The target is the flagellar hook-length control protein FliK from Bacillales, possibly a single domain of it.

Target sequence: MNGVTGATGLSGVTGATGLNGVTGATGLNGATGATGVNGVTGATGVNGVTGATGLNGVTGATGTSATSNSMYASNTSGATIVVLLGGTSVALPNNQILDGFTVDGSNTTFTVPVSGLYYVTYNLNTTASLLSNTRVLLNGSTQIPGSVLSPALAVTQFNNSFMVNLTAGNTLQLQFFGVVGTVVIVGGGATGAAFNIIRLS

Starting nanobody, numbered sequentially rather than by an antibody scheme: EVQLVESGGGLVQAGGSLRLSCVASGIDISNDPMAWYRQPPGNERDWVATIDGDTPNYADSVKGRFTVSRDNAKNTLYLQMNSLEPEDTATYYCWDPDSMIWGQGTLVTVSS

Backbone model:
């Protein structure tokens, strides 16, 4: 006769936890040992399964450039401009980069696409010295303060830069004014006129 | 494919009303400034209205008569046109300046 039934084995250990998703299963208890001798230890529980991988994140929104809705236009062909009483707008048909801006068929009038603060530069280069004023017109009739250049002497280069708050749908035109007569801007592939309108905010 | 598709144009008597719709597909216009332009027969495309967020702006010729709005859940831009006049006769276009996409246009004819 051999001894009595051994002691019941120990419970199994808890399974491993997954990273994402469901937790792994807990281990089962061990079996009871044999009679008449010391019992055997129960089997260790199985490890839990790893949790499922999470879903892919949604695609992020497309970013917008800080300078979106800006423009550049030039005149590199040259032009003879008859300046009338009340001024005459400069056509800018060449090298246009219109990021949301729209332009009229005469290439003189640019429509602002988005309200914001704009950094505006222009330059005009004439073939002969000229005593004239230059400006940017808002909505066909209002000169933008700070856009006006009034040289004290005849010059061939007219450069200005300024900032202005604009509203969507506003129009801008670059003009000679303050003289009546003929102006010839540089051409032949060189810049006779350039107009930049860059949205800052 | 990214598209803007206008609808709601037609023939209407002076003093009447129309509502235009512009449905965007392939692009989310919820945060974009959006605009309406119109092209009268034989003329260039003219700005009509812009909406940026909830803020509308109108051409002087349409102020008080036209209302621009949008429904972001439907990805749709609207133009409510009231008190229509014969000079409102044009093809109306939807414009997204951020993506530089035009719609195909919807014709509005206002008869006297």
């Amino acid at each position: 006769m051999n001894g009595v039934t051994g002691a019941t084995g120990l419970s199994g250990v808890t399974g491993a936890t997954g990273l994402n998703g469901v937790t792994g299963a807990t281990g089962l208890n061990g079996a009871t040992g044999a009679t008449g001798v010391n019992g055997v230890t129960g089997a260790t529980g199985v490890n839990g399964v790893t949790g499922a991988t999470g879903l892919n994140g949604v695609t992020g929104a497309t970013g917008t450039s800080a300078t979106s809705n800006s423009m550049y236009a030039s005149n590199t062909s040259g032009a003879t401009i008859v300046v009338l009483l009340g001024g005459t707008s400069v056509a800018l048909p060449n090298n246009q980069i219109l990021d949301g801006f729209t332009v009229d068929g005469s290439n003189t009038t640019f429509t602002v696409p988005v309200s914001g603060l704009y950094y505006v530069t222009y330059n005009l280069n004439t073939t002969a010295s000229l005593l004239s004023n230059t400006r940017v017109l808002l909505n066909g009739s209002t000169q933008i303060p700070g856009s006006v250049l009034s040289p004290a002497l005849a010059v061939t280069q007219f450069n200005n830069s300024f900032m202005v708050n604009l509203t969507a749908g506003n129009t801008l035109q670059l003009q000679f004014f303050g003289v009546v007569g003929t102006v010839v801007i540089v051409g032949g592939g060189a810049t006779g006129a350039a107009f930049n309108i860059i949205r800052l905010s | 494919e990214v598209q803007l598709v206008e609808s709601g144009g037609g023939l209407v008597q002076a003093g009447g009303s129309l509502r235009l719709s512009c449905v965007a597909s392939g692009i989310d216009i919820s945060n974009d400034p959006m605009a309406w332009y119109r092209q009268p027969p034989g003329n260039e495309r003219d700005w009509v209205a812009t909406i940026d967020g909830d803020t509308p702006n109108y051409a002087d010729s349409v102020k008080g008569r036209f209302t621009v709005s949008r429904d972001n859940a439907k990805n749709t831009l609207y133009l409510q046109m009231n008190s229509l006049e014969p000079e409102d006769t044009a093809t109306y276009y939807c414009w997204d300046p951020d993506s530089m996409i035009w719609g195909q246009g919807t014709l509005v004819t206002v008869s006297s």

All structures here were computed, and every stated effect on binding comes from a calculated interface score, not an experiment.

The first candidate, D98H in the binder's CDR3, ranked far lower than the starting design. D98 had hydrogen-bonded to target N69, whereas the histidine variant could not be placed reliably on the target. A bulkier, mostly neutral ring may have been a poor substitute for the small carboxylate.

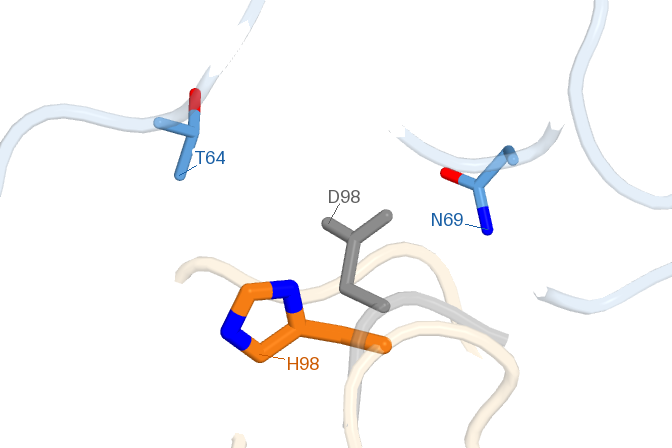
D98H near target T64 and N69, with the old side chain gray, the new one orange and target residues blue. Only one of the repeated predictions is pictured each time, with dashes for its possible hydrogen bonds; the description keeps to bonds found in a majority of the models.

D98Q was also far inferior by the score, and its binding mode was uncertain. Glutamine can form hydrogen bonds, so polarity alone seemed insufficient here. Aspartate's shorter reach or its charge may have mattered.

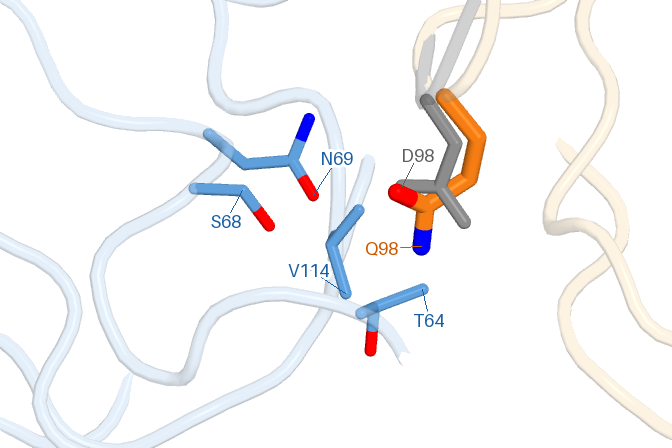
D98Q with target T64, S68, N69 and V114.

N57F, in CDR2, improved predicted binding and became the running best. Asparagine had touched target T167, while phenylalanine lay against both T167 and A168, whose methyl groups plausibly suit a nonpolar ring. The pose also shifted. Binder T50 gained a hydrogen bond to the backbone of target P113, and binder Y37 traded its bond to target T102 for one to the G100 backbone. Binder E44 and W95 lost their bonds to the target backbone, so the gain may reflect the whole rearrangement.

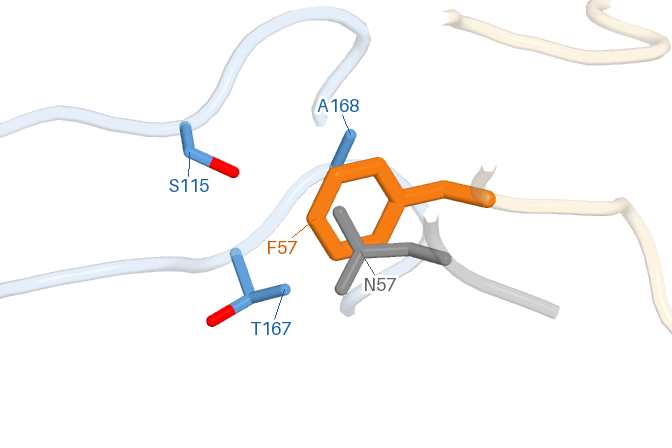
N57F beside target S115, T167 and A168.

T50E, also in CDR2, was predicted to be very damaging. Threonine had bonded to the target's P113 backbone and rested against A168, but with glutamate no dependable complex emerged. A carboxylate cannot donate a hydrogen bond to a backbone carbonyl, and its charge would be costly to bury.

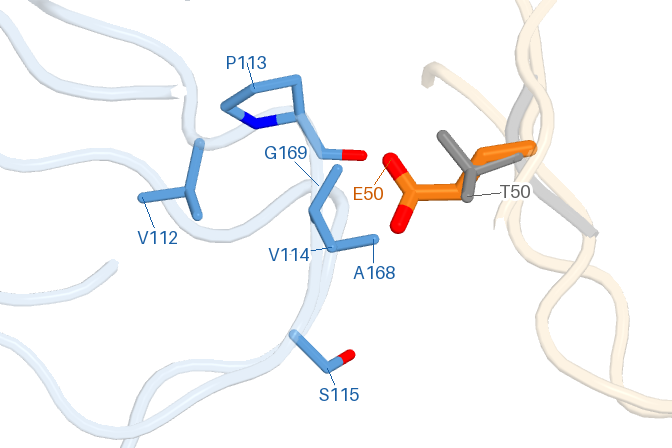
T50E overlaid on the earlier pose, near target P113, V114 and A168.

P33Y/F57K ranked far below the running best. P33, in the binder's CDR1, had sat against target V114, and F57 against T167 and A168. Both sites offer nonpolar contact, which a much larger side chain or a charged one might disrupt. The model gave no trustworthy arrangement, and the two effects could not be separated.

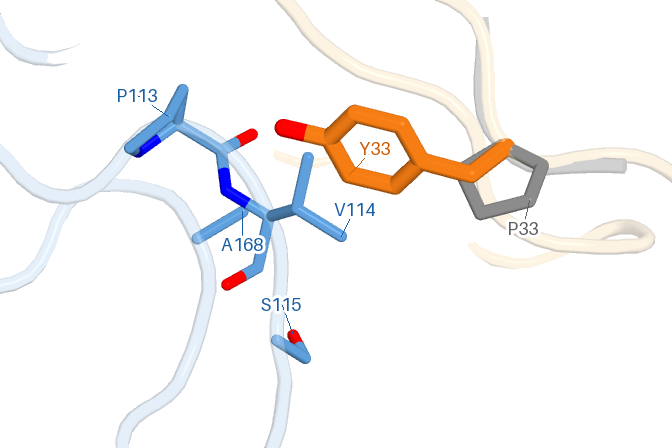
P33Y overlaid on the earlier pose, near target P113, V114 and S115.

With P33Y/T50L, predicted binding was again sharply reduced and the docking unresolved. Leucine lacks the hydroxyl that T50 offered to target P113, and tyrosine may have crowded target V114. Either could have been responsible.

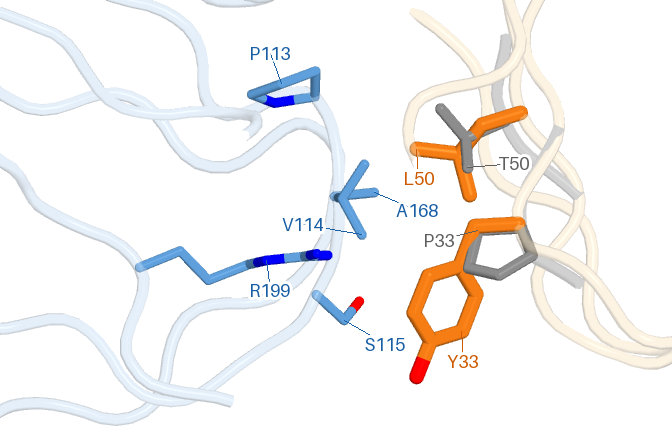
P33Y/T50L overlaid on the earlier pose, near target P113, V114 and A168.

T50D proved far inferior by the score and left the binder without a credible placement. Aspartate is close to threonine in size, so excess length was probably not glutamate's only problem. Both acids remove the hydroxyl and bring charge toward the target's P113 backbone.

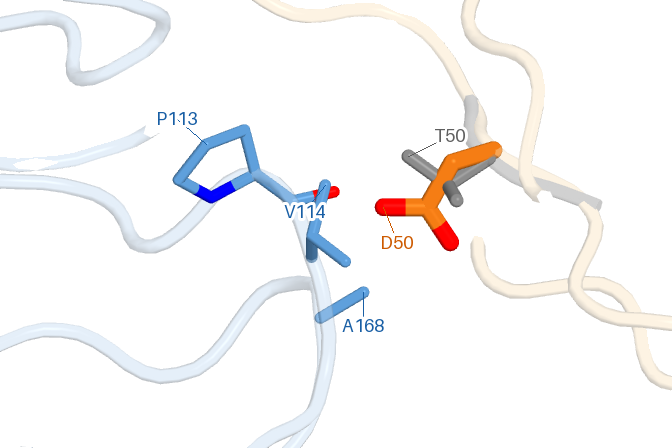
T50D overlaid on the earlier pose, with target P113, V114 and A168.

D28E/D52E ranked higher, and both changes were carried forward. Binder position 28, in CDR1, made no lasting target contact with either residue. In CDR2, D52 had only grazed target S115, whereas E52 lay against it and hydrogen-bonded to its side chain and backbone. Binder D98 also gained contact with target T64. The extra methylene at position 52 is the likely explanation, although neither change was tested alone.

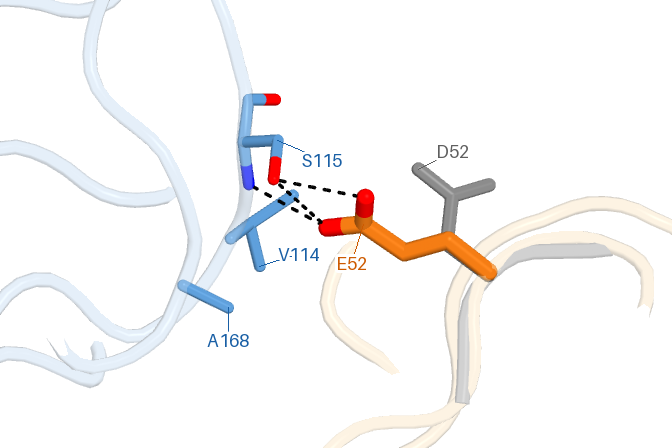
D52E with target V114, S115 and A168.

E52N greatly reduced predicted binding, and the complex could no longer be modelled with confidence. Asparagine gives up both the reach and the charge that glutamate brought to target S115. Since the equally short aspartate had supported a pose, the lost charge may have contributed.

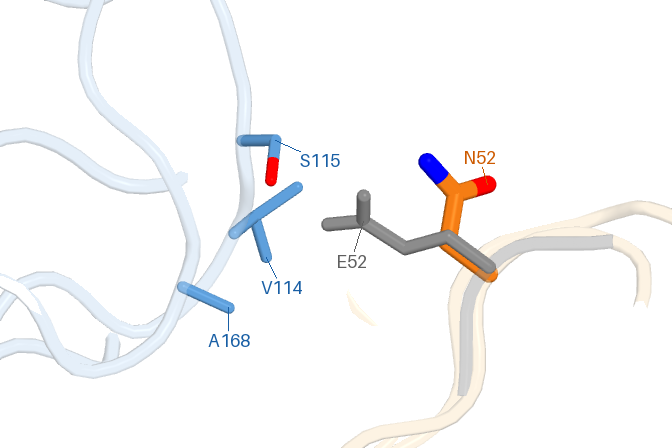
E52N overlaid on the earlier pose, near target V114, S115 and A168.

P33L ranked much lower, with no reliable docking. Leucine is nonpolar, yet it did not stand in for proline against target V114. The site may require a compact residue, or proline's restraint on the CDR1 backbone.

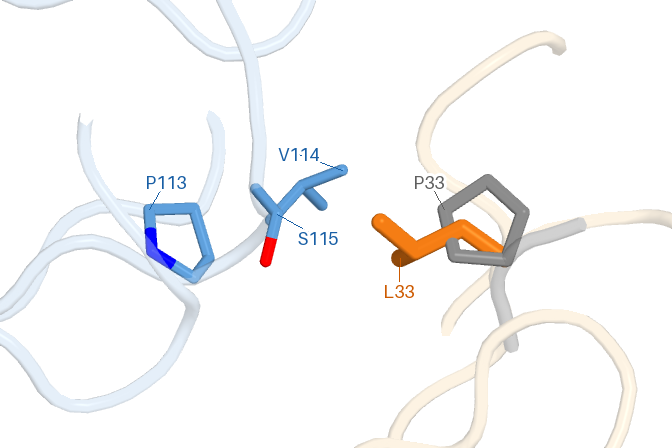
P33L overlaid on the earlier pose, beside target P113, V114 and S115.

The candidate P33K/E52N was predicted to be severely damaging, and its placement was uncertain. It put a long, charged side chain where proline had met target V114 and removed the glutamate that bonded to S115. E52N had already ranked far lower alone, so little could be learned about lysine.

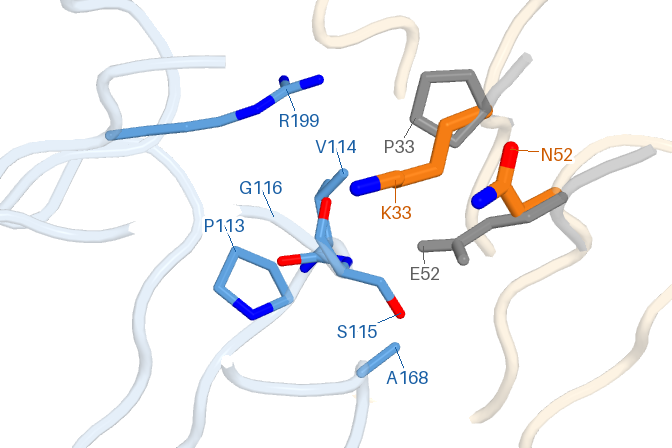
P33K/E52N overlaid on the earlier pose, near target V114 and S115.

D98P was inferior by the score, though less drastically. Proline touched target T64 just as aspartate did in the running best, so the contacts did not explain the drop. Lost charge or an altered CDR3 backbone may have been involved.

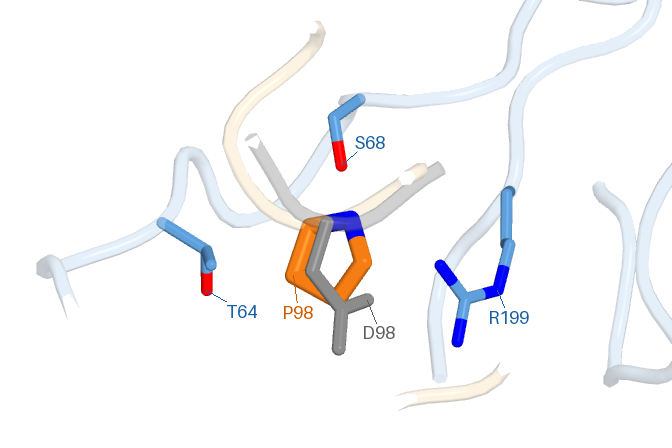
D98P with target T64, S68 and R199.

For F57W, predicted binding fell steeply. Tryptophan contacted target T167 and A168, while phenylalanine in this model of the running best contacted only A168. The contacts gave no reason for the loss, and touching more of the target evidently did not ensure a better fit.

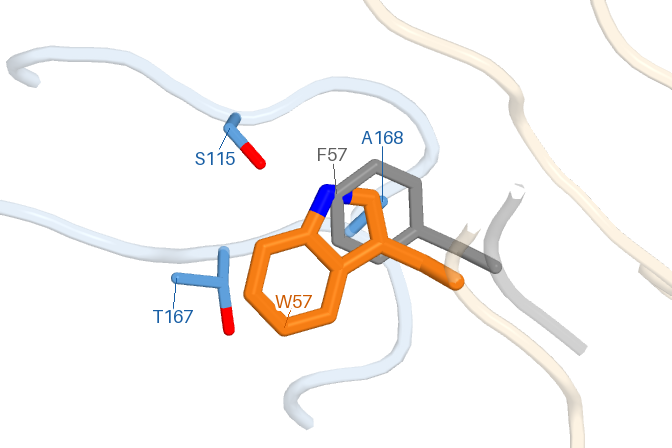
F57W beside target S115, T167 and A168.

F57V likewise ranked far lower. Valine only brushed target A168, where phenylalanine had rested firmly, and binder D98 lost its contact with target T64. A small branched side chain probably could not cover this patch. Together with tryptophan, it suggested a narrow preference in size and shape.

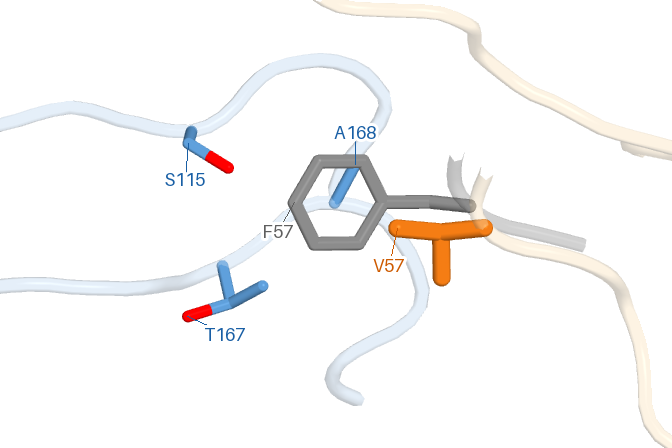
F57V beside target S115, T167 and A168.

P97A, in CDR3, was predicted to be advantageous and became the running best. Alanine kept the backbone hydrogen bond to target N69 but gave up proline's contact with V114, and binder W95 lost contact with target D99. These losses do not account for a gain. Removing the proline ring may have let the loop settle with less strain.

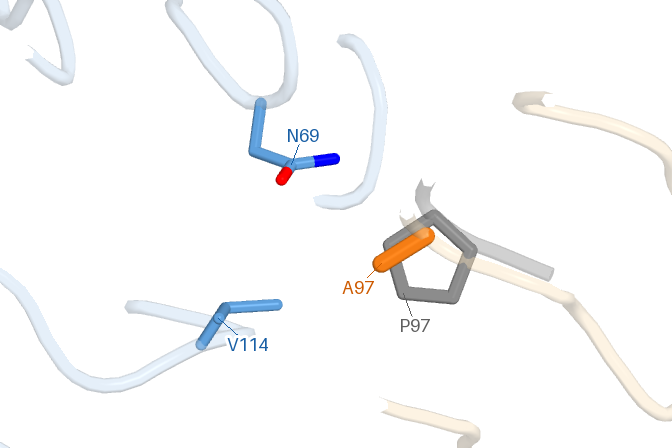
P97A with target N69 and V114.

F57Y/A97R was far inferior by the score and yielded no convincing complex. It added a hydroxyl to the ring facing target T167 and A168, and a long cation where the binder's backbone had bonded to N69. Either addition might have been hard to accommodate.

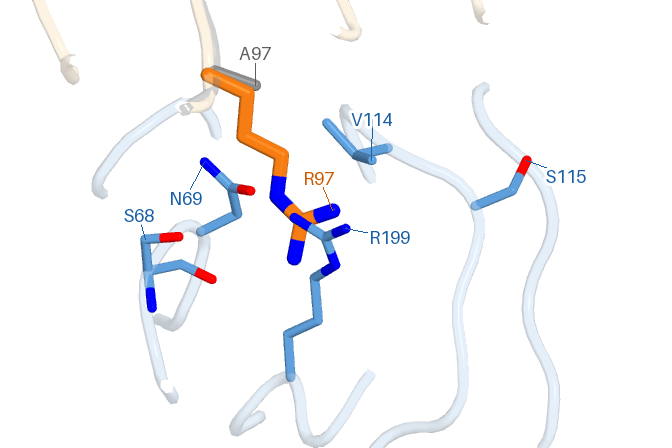
A97R overlaid on the earlier pose, near target S68, N69 and V114.

P33S/T50S reduced predicted binding, though the binder stayed docked. S33 still touched target V114, and S50 kept the bond to the P113 backbone but lost contact with A168. Small side chains seemed to preserve the arrangement, while threonine's methyl group, proline's ring or both added something that serine could not.

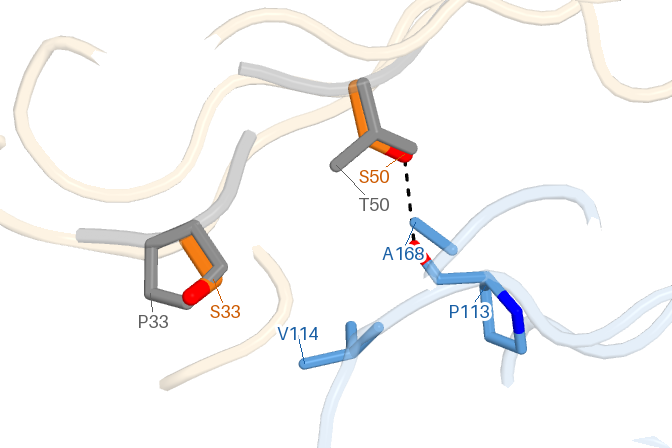
P33S/T50S with target P113, V114 and A168.

P33L/D98L ranked far lower and had no well-defined pose. It replaced the binder residues touching target V114 and T64. P33L alone had been enough for such a drop, so the effect of leucine at position 98 remained unknown.

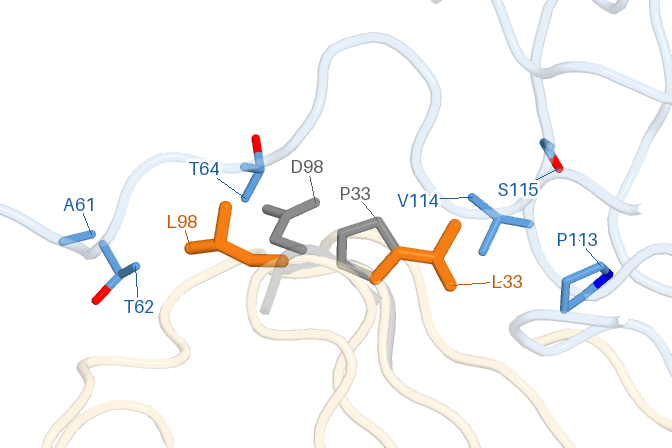
P33L/D98L overlaid on the earlier pose, near target T64, P113 and V114.

The best design overall carried D28E/D52E/N57F/P97A. It ranked far higher than the start, and its interface was predicted with confidence.

Final sequence: EVQLVESGGGLVQAGGSLRLSCVASGIEISNDPMAWYRQPPGNERDWVATIEGDTPFYADSVKGRFTVSRDNAKNTLYLQMNSLEPEDTATYYCWDADSMIWGQGTLVTVSS

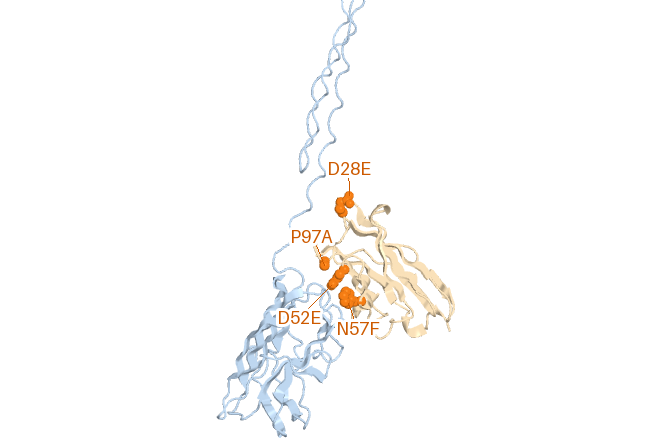
The final complex, with the target pale blue, the binder pale orange and the side chains that differ from the start as orange spheres.

The predictions favor a binder that fits closely against the target's loops. In CDR2, they favor phenylalanine at 57 against target T167 and A168, glutamate at 52 reaching S115, and threonine at 50, bonding to the P113 backbone while touching A168. Elsewhere they favor proline at 33 against target V114, alanine at 97 with its backbone bonded to N69, and aspartate at 98 near T64.

Binder Y37 and W47 in the framework and W95 and M100 in CDR3 completed the modelled interface. Y37 bonded to the target's G100 backbone, W47 covered T111, A168 and G169, W95 met N69, G100, P113 and V114, and M100 lay against S68 and D99. None was varied, so their preferences remain open.

The predictions argue against bulky residues at binder position 33, acids at 50, asparagine at 52, tryptophan or valine at 57, and histidine, glutamine or proline at 98.